# Swapping residues in a nanobody against a GIN domain-containing protein

The target is a GIN domain-containing protein from Acinetobacter junii.

Target sequence: GYYLSMILFCMLAAGNINLSGRIKNVDAKLSGTGTINLKNLICDIATLKLSGVGTIKSHVIESVTAKVSGVGDIKIYGNPIERNVSKSGLGKIKFK

Starting nanobody, numbered sequentially along the chain: QVQLVESGGGLVQAGGSLRLSCTASGRTSSTKYSAWFRQAPGKEREFLATVAHSDDRTYYMDSVKGRFTISRDKGKNTVYLQMDSLKPEDTAVYYCTAIESYDDVYPYWGQGTQVTVSS

Modelled complex:
Amino acid sequence: GYYLSMILFCMLAAGNINLSGRIKNVDAKLSGTGTINLKNLICDIATLKLSGVGTIKSHVIESVTAKVSGVGDIKIYGNPIERNVSKSGLGKIKFK
Amino acid sequence: QVQLVESGGGLVQAGGSLRLSCTASGRTSSTKYSAWFRQAPGKEREFLATVAHSDDRTYYMDSVKGRFTISRDKGKNTVYLQMDSLKPEDTAVYYCTAIESYDDVYPYWGQGTQVTVSS
């Protein structure tokens, strides 16, 4: 049998993204303004980078790497076991 | 409502300096952050720098850190971007924004001011 390894690469310059489902990997970058809402998209591993103004929400169950270097929040659901976070901007990385 | 007007753009040679201004009017008391963005033709809007109104904390993206300085004049409701050591890559339309809340993002934008850096 095969396991299909799926990666969502999400870059937002303006507006809002809202996605749902189940996937292995998420790579999300907010470099403009708006909201990347992946709360209902359950993933195993996520890399989340907020370098603009807004909010990233993600549901991550194993491992998350998150960086805020802009203005706003990264909100992480799913209580992931491995957490690699850094903050150099004006905002917070919050585990829900 | 908040109205924002950017000014101070122009043509400058590489290595030169410009000071951009962003003057706010209307209901400015709810603004928590001011920020500068830029957009080059065919590219996405890029965040550059921000200042928090509560304590004047600043943050700069690496591409402009050490060259650009954001500051405020509270008495004039004006935010500045001092740009030094300009490079042709800094050519863009520069926008200021006023941010009241980033959970429900309703930033106010100006119309922008053009900066052109010649080699």
């Amino acid at each position: 049998g095969y396991y299909l390894s799926m990666i969502l690469f999400c870059m937002l310059a303006a507006g809002n993204i809202n996605l749902s489902g189940r996937i292995k990997n998420v790579d999300a970058k907010l470099s403009g303004t708006g909201t990347i809402n992946l709360k209902n998209l359950i993933c195993d591993i996520a890399t989340l980078k907020l370098s603009g103004v807004g909010t990233i929400k993600s549901h991550v169950i194993e491992s998350v790497t998150a960086k805020v270097s802009g203005v706003g929040d990264i909100k992480i659901y799913g209580n992931p076991i491995e957490r690699n976070v850094s903050k150099s901007g004006l905002g917070k990385i919050k585990f829900k | 409502q908040v109205q924002l007007v950017e000014s101070g753009g122009g043509l400058v040679q590489a290595g030169g300096s410009l000071r951009l201004s962003c003057t706010a009017s209307g209901r400015t008391s709810s603004t928590k952050y001011s920020a500068w963005f830029r957009q080059a033709p065919g590219k996405e809007r890029e965040f550059l720098a921000t200042v928090a109104h509560s304590d004047d904390r600043t943050y700069y993206m690496d591409s402009v850190k050490g060259r650009f300085t954001i500051s405020r004049d509270k008495g004039k409701n004006t935010v500045y971007l001092q740009m030094d050591s300009l490079k042709p890559e800094d050519t863009a339309v520069y926008y200021c924004t006023a941010i009241e809340s980033y959970d429900d993002v309703y930033p106010y934008w100006g119309q922008g001011t053009q900066v052109t850096v010649s080699s």

All structures and effects on binding here are computed predictions, not measurements.

## Round 1: T50->D and D103->R

The binder's T50, in CDR2, rests against target V71 and L90, while its D103, in CDR3, forms a salt bridge with target K75. Would T50->D with D103->R hurt how this binder sticks to the target?

Prediction: Yes, the pair is expected to hurt, and no reliable bound arrangement emerges. A charge beside hydrophobic residues and repulsion from K75 are both plausible causes, which this round cannot separate. The starting design remains the reference, meaning the best design so far.

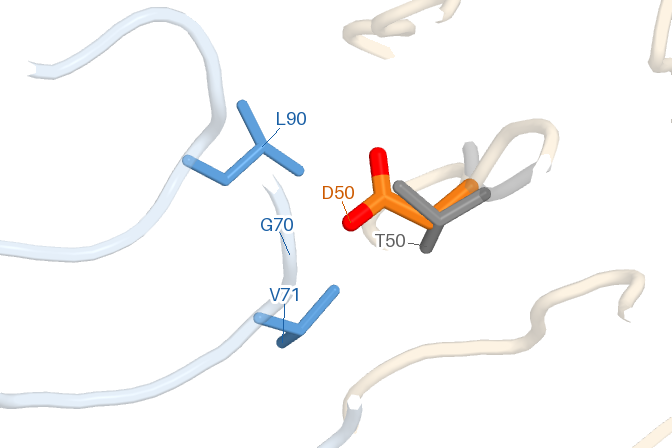
T50->D, with the old side chain gray, the new one orange, and target G70, V71 and L90 blue. These views use one predicted model apiece and draw its polar contacts as dashes; a bond that most other predictions lack is treated as absent in the text.

## Round 2: Y59->T

In CDR2, Y59 hydrogen-bonds to the backbone of target S69 and lies against S69, S88 and G89. Should Y59->T go into affinity maturation?

Prediction: No; it is computed to undermine binding. The variant cannot be placed confidently, but a short, branched threonine may reach these target loops poorly.

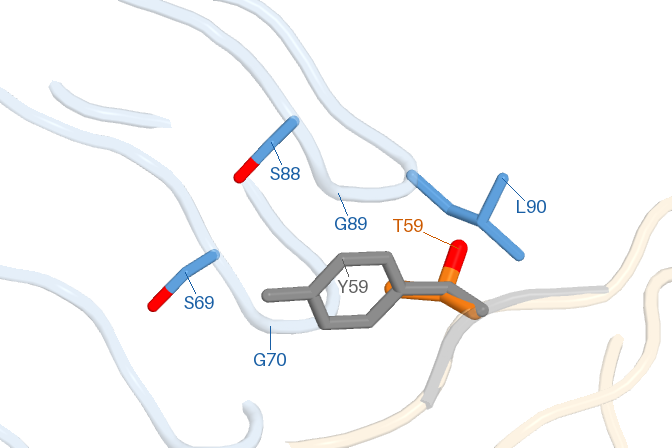
Y59->T overlaid on the earlier pose, with target S69, G70, S88, G89 and L90.

## Round 3: D103->L

The swap D103->L alters only the binder's salt-bridge partner for target K75. Is it worth it?

Prediction: Probably not; binding is predicted to fall. The pose is uncertain, though leucine's inability to pair with lysine is a likely cause.

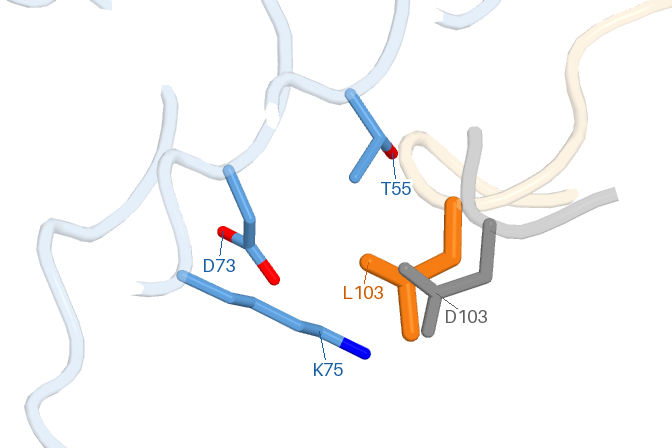
D103->L near target T55, D73 and K75.

## Round 4: Y33->K and Y102->W

CDR1's Y33 contacts target V71 and L90. CDR3's Y102 touches target V71, G72 and D73, and its backbone hydrogen-bonds to T55. What do Y33->K and Y102->W together do to complex formation?

Prediction: Complex formation is predicted to be disfavoured, with no dependable pose. Lysine may suit the hydrophobic patch badly, or tryptophan may be too bulky.

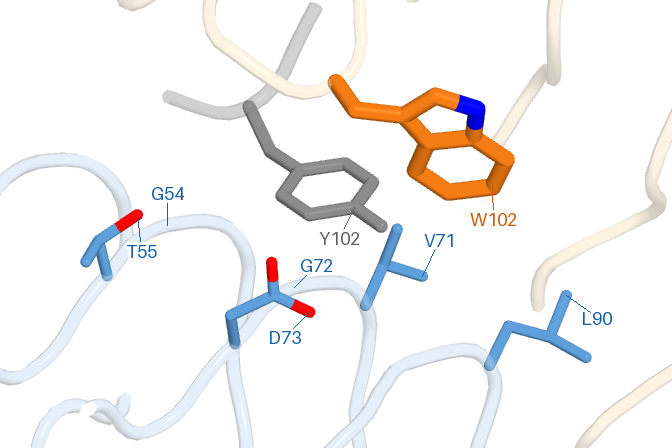
Y102->W overlaid on the earlier pose, with target residues including T55, V71, G72 and D73.

## Round 5: D103->W

D103->W puts a large aromatic ring in place of the acid that pairs with target K75. Is this a stronger binder than the reference, or a weaker one?

Prediction: A weaker one, as modelled, and its placement is unclear. As with leucine, the missing negative charge probably matters.

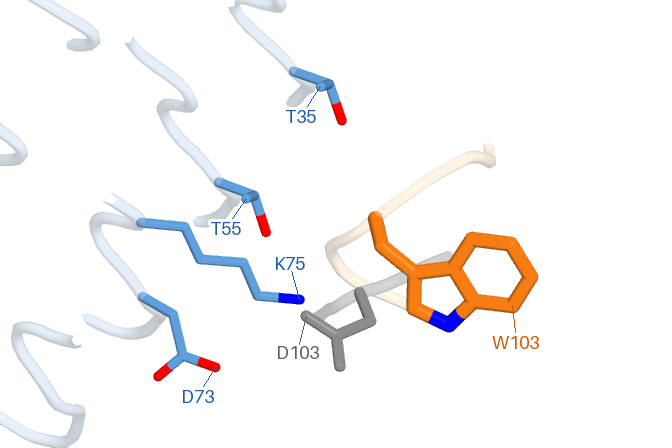
D103->W near target T35, T55, D73 and K75.

## Round 6: P107->L

P107, in CDR3, has no consistent contact with the target. Would P107->L hurt how the binder sticks?

Prediction: No, it is actually expected to help. L107 only grazes target T33, while binder V105 gains contact with target G34. These small changes explain little; removing proline's backbone constraint may let the loop settle better. The swap joins the reference.

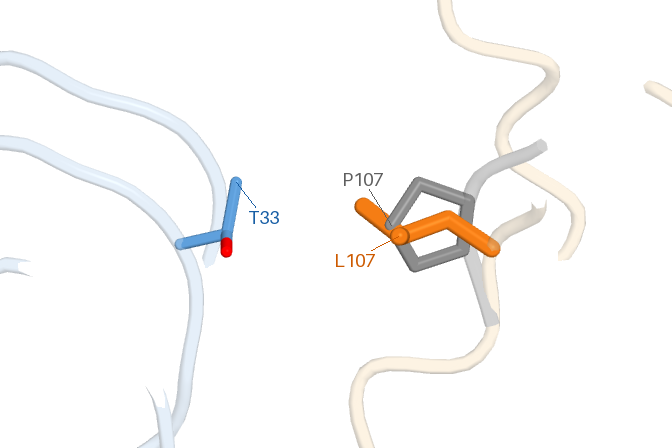
P107->L beside target T33.

## Round 7: Y59->Q

Binder Y59 now lies against target S69, G70, S88, G89 and L90, still hydrogen-bonded to the S69 backbone. Should Y59->Q go into affinity maturation?

Prediction: Optional; computed binding is about the same. Q59 hydrogen-bonds to the target's S88 backbone and touches S88 and G89, while framework residue F47 picks up target S51. These contacts may offset the lost ring. The reference keeps Y59.

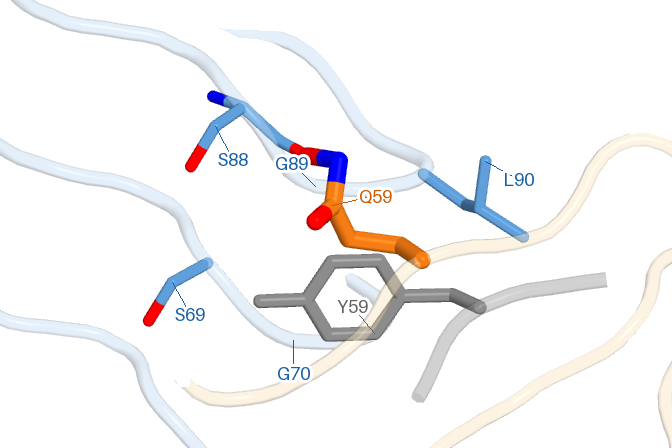
Y59->Q with target S69, G70, S88, G89 and L90.

## Round 8: Y59->N

Y59->N offers a shorter amide to the same target loops, around S69 and G89. Is it worth making?

Prediction: Not for binding; no real change is expected. N59 hydrogen-bonds to the backbones of target S69 and S88, and binder F47 gains target S51, but the bridge from binder D103 to target K75 is lost. Gains and losses may cancel, and the reference stands.

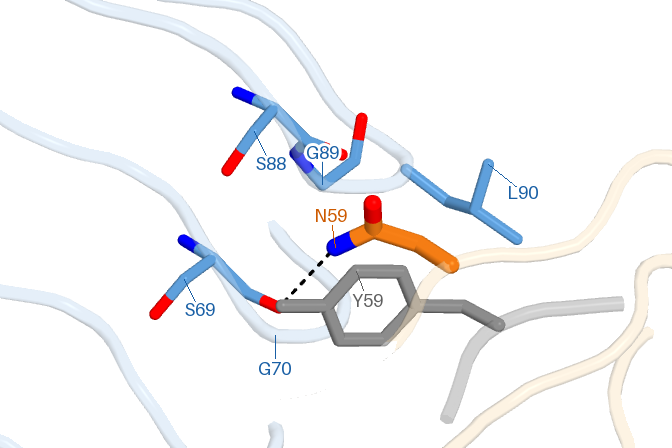
Y59->N with target S69, G70, S88, G89 and L90.

## Round 9: Y59->L and V105->M

Binder Y59 spans those two target loops, and CDR3's V105 sits on target G34 and G54. How do Y59->L and V105->M together affect complex formation?

Prediction: Complex formation is predicted to be favoured. L59 gives up the hydrogen bond and rests on target G70, G89 and L90; M105 covers target G54 and G72. Binder D103 and D104 gain salt bridges to target K57, and D103 adds a backbone hydrogen bond to K75. Binder Y102 loses its hold on target T55, V71 and G72.

Glycines leave backbone exposed, so the new nonpolar side chains may fit closely there, and the added charge pairs probably help. Neither swap can be credited alone; both are carried forward.

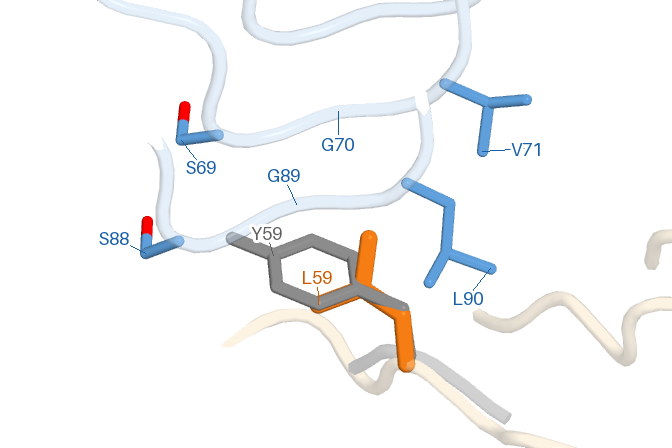
Y59->L with target S69, G70, V71, S88, G89 and L90.

## Round 10: D104->L

CDR3's D104 now pairs with target K57. Does D104->L give a stronger binder than the reference, or a weaker one?

Prediction: A weaker one is expected. L104 finds no lasting contact, and neighbouring D103 loses its bridge to target K57 and backbone bond to K75. Binder L59 also leaves target L90. Packing regained by binder F37 and Y102 apparently cannot replace these interactions.

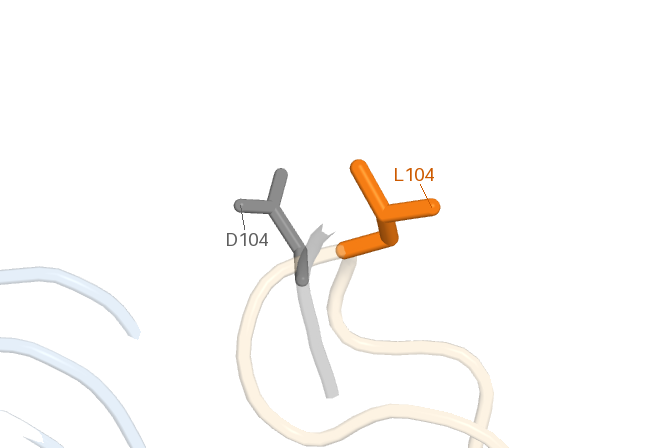
D104->L, with the old binder overlaid on the new pose and no target residue near enough to draw.

## Round 11: D103->F

Binder D103 bridges to both target K57 and K75, and its backbone hydrogen-bonds to K75. Would D103->F hurt binding?

Prediction: Yes, it is predicted to hurt. F103 keeps the backbone bond but loses both salt bridges, suggesting that the acidic side chain itself matters.

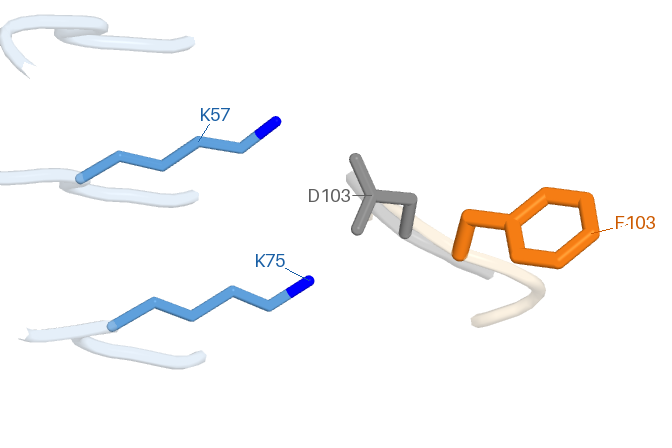
D103->F with target K57 and K75.

## Round 12: D104->G

D104->G removes a binder side chain that pairs with target K57. Does it belong in affinity maturation?

Prediction: No; it is modelled to weaken binding. G104 only brushes target T55, binder I99 loses target V53, and binder D103 loses its backbone bond to K75. Since leucine also fares worse here, the aspartate probably helps anchor CDR3.

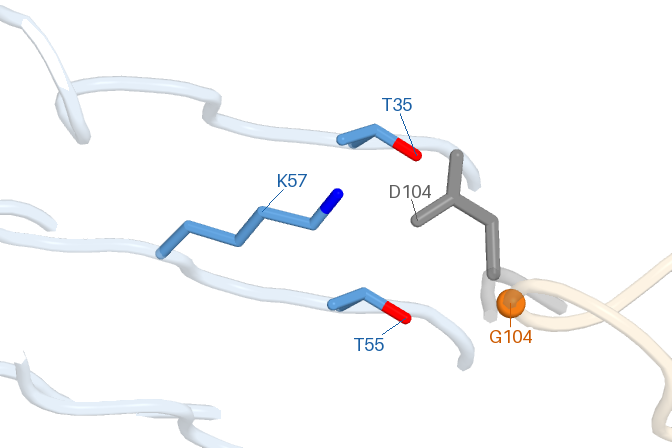
D104->G near target T35, T55 and K57.

## Round 13: Y33->G

The ring of binder Y33 lies against target V71 and L90. Is Y33->G worth a try?

Prediction: Probably not; binding is predicted to fall sharply, and no trustworthy pose remains. Glycine likely leaves this hydrophobic patch uncovered and may also loosen CDR1.

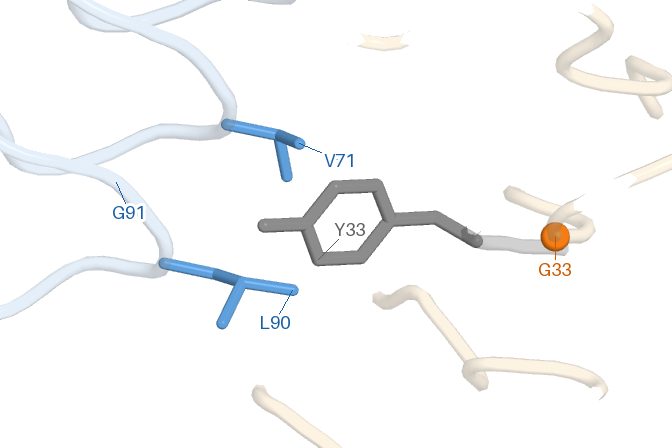
Y33->G with target V71, L90 and G91.

## Round 14: T50->S

In the reference, binder T50 contacts target V71. What does T50->S mean for complex formation?

Prediction: Complex formation is expected to be favoured. S50 makes only glancing contact with target V71 and L90, and binder D104 gains contact with target T35. The contacts offer no clear explanation, though losing a methyl group may ease crowding. S50 enters the reference.

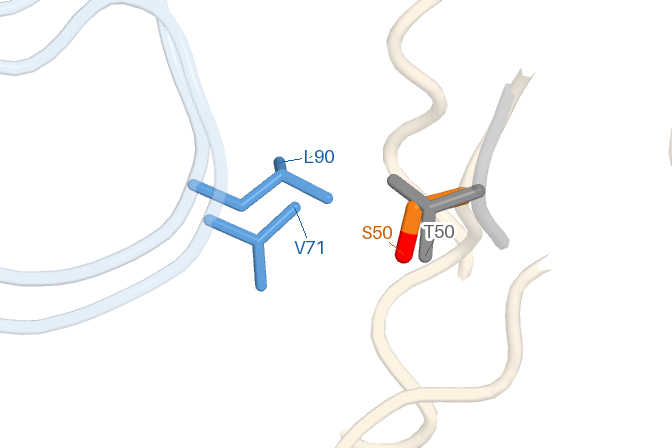
T50->S beside target V71 and L90.

## Round 15: Y102->G

By now binder Y102 merely skims target K75. Is the Y102->G variant a stronger binder than the reference, or a weaker one?

Prediction: Neither; it is computed to bind about equally. G102 likewise skims K75, so the ring appears dispensable in this arrangement. The reference retains Y102.

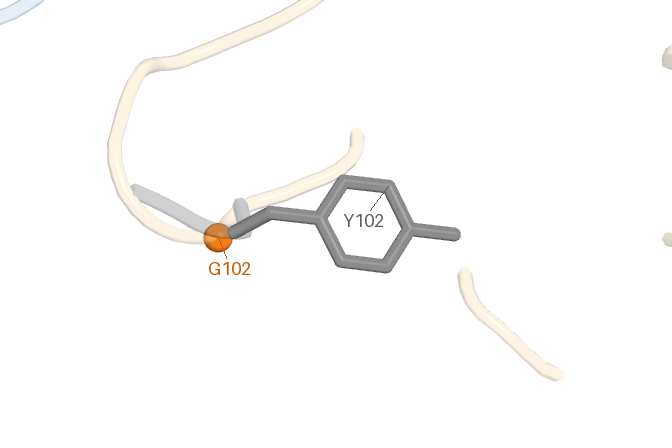
Y102->G, with no target residue near enough to draw.

## Round 16: S50->I

Binder S50 lightly touches target V71 and L90. Would S50->I hurt how the binder sticks?

Prediction: Yes, it is predicted to hurt badly. I50 meets target V71, but the binder shifts. Its Y102 regains target V71 and G72, while its Y33 loses L90 and its D103 loses the K57 bridge and K75 backbone bond. The extra bulk probably pushes more valuable contacts apart.

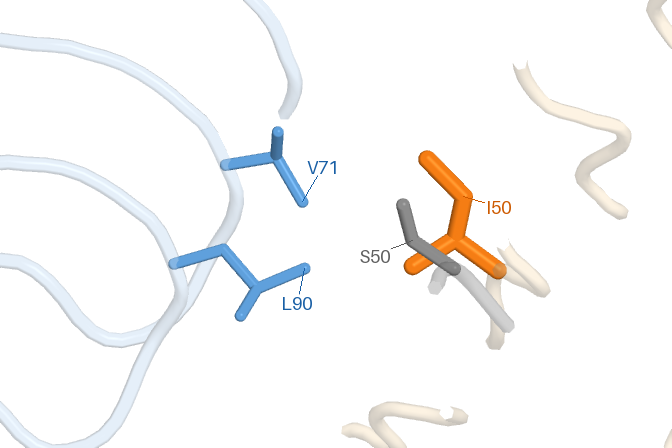
S50->I beside target V71 and L90.

## Round 17: V51->L and A52->F

CDR2's V51 and A52 each just reach target L90. Should V51->L and A52->F go into affinity maturation?

Prediction: No; together they are expected to undermine binding severely. With no reliable pose, contacts cannot say why. Either larger side chain might crowd L90 or distort CDR2.

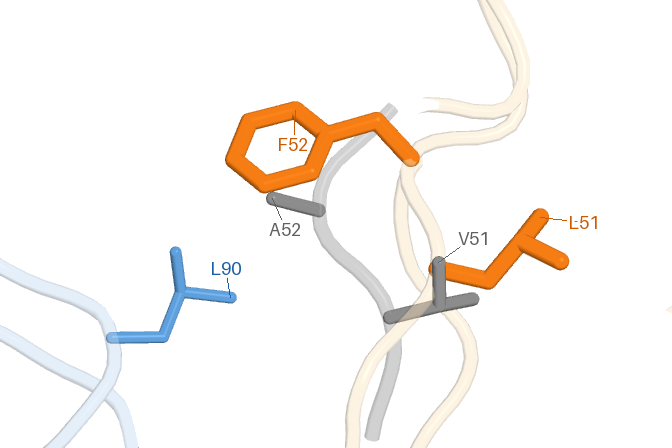
V51->L and A52->F near target L90.

## Which design comes out best?

The best design carries T50->S, Y59->L, V105->M and P107->L. Its predicted binding is far better than the starting design's, with moderate confidence in the modelled interface.

Final sequence: QVQLVESGGGLVQAGGSLRLSCTASGRTSSTKYSAWFRQAPGKEREFLASVAHSDDRTLYMDSVKGRFTISRDKGKNTVYLQMDSLKPEDTAVYYCTAIESYDDMYLYWGQGTQVTVSS

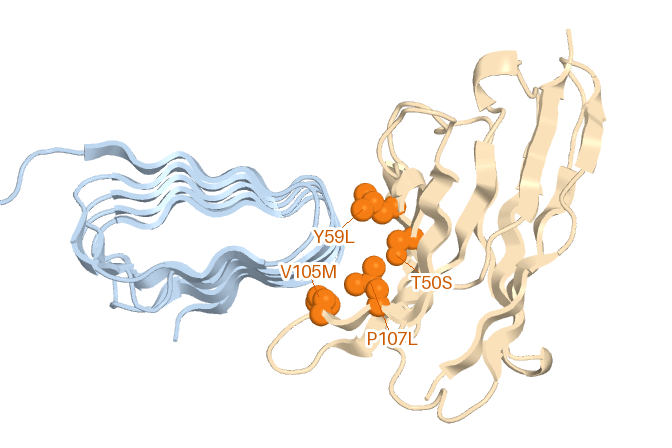
The final complex, with the target pale blue, the binder pale orange, and side chains that differ from the start as orange spheres.

## What does this target want from a binder?

The predictions favour aspartates at binder positions 103 and 104, facing the target's K57 and K75 patch, and the tyrosine ring at 33 over target V71 and L90. Beside that ring, position 50 does best small and uncharged, as serine.

They also favour nonpolar cover for the target's glycine-rich surface. Binder L59 and M105, tested only as a pair, supply it, and M105 adds a backbone hydrogen bond to target T55. Leucine is preferred to proline at 107, where it joins the binder's untested F37, F47 and I99 around target V53. Position 59 also tolerates amides in place of tyrosine, and 102 can lose its ring in the final arrangement.

The predictions argue against removing either acid, stripping the ring from 33, or adding bulk at 50 or at 51 and 52 together. Threonine at 59 is also disfavoured, at least in the starting design.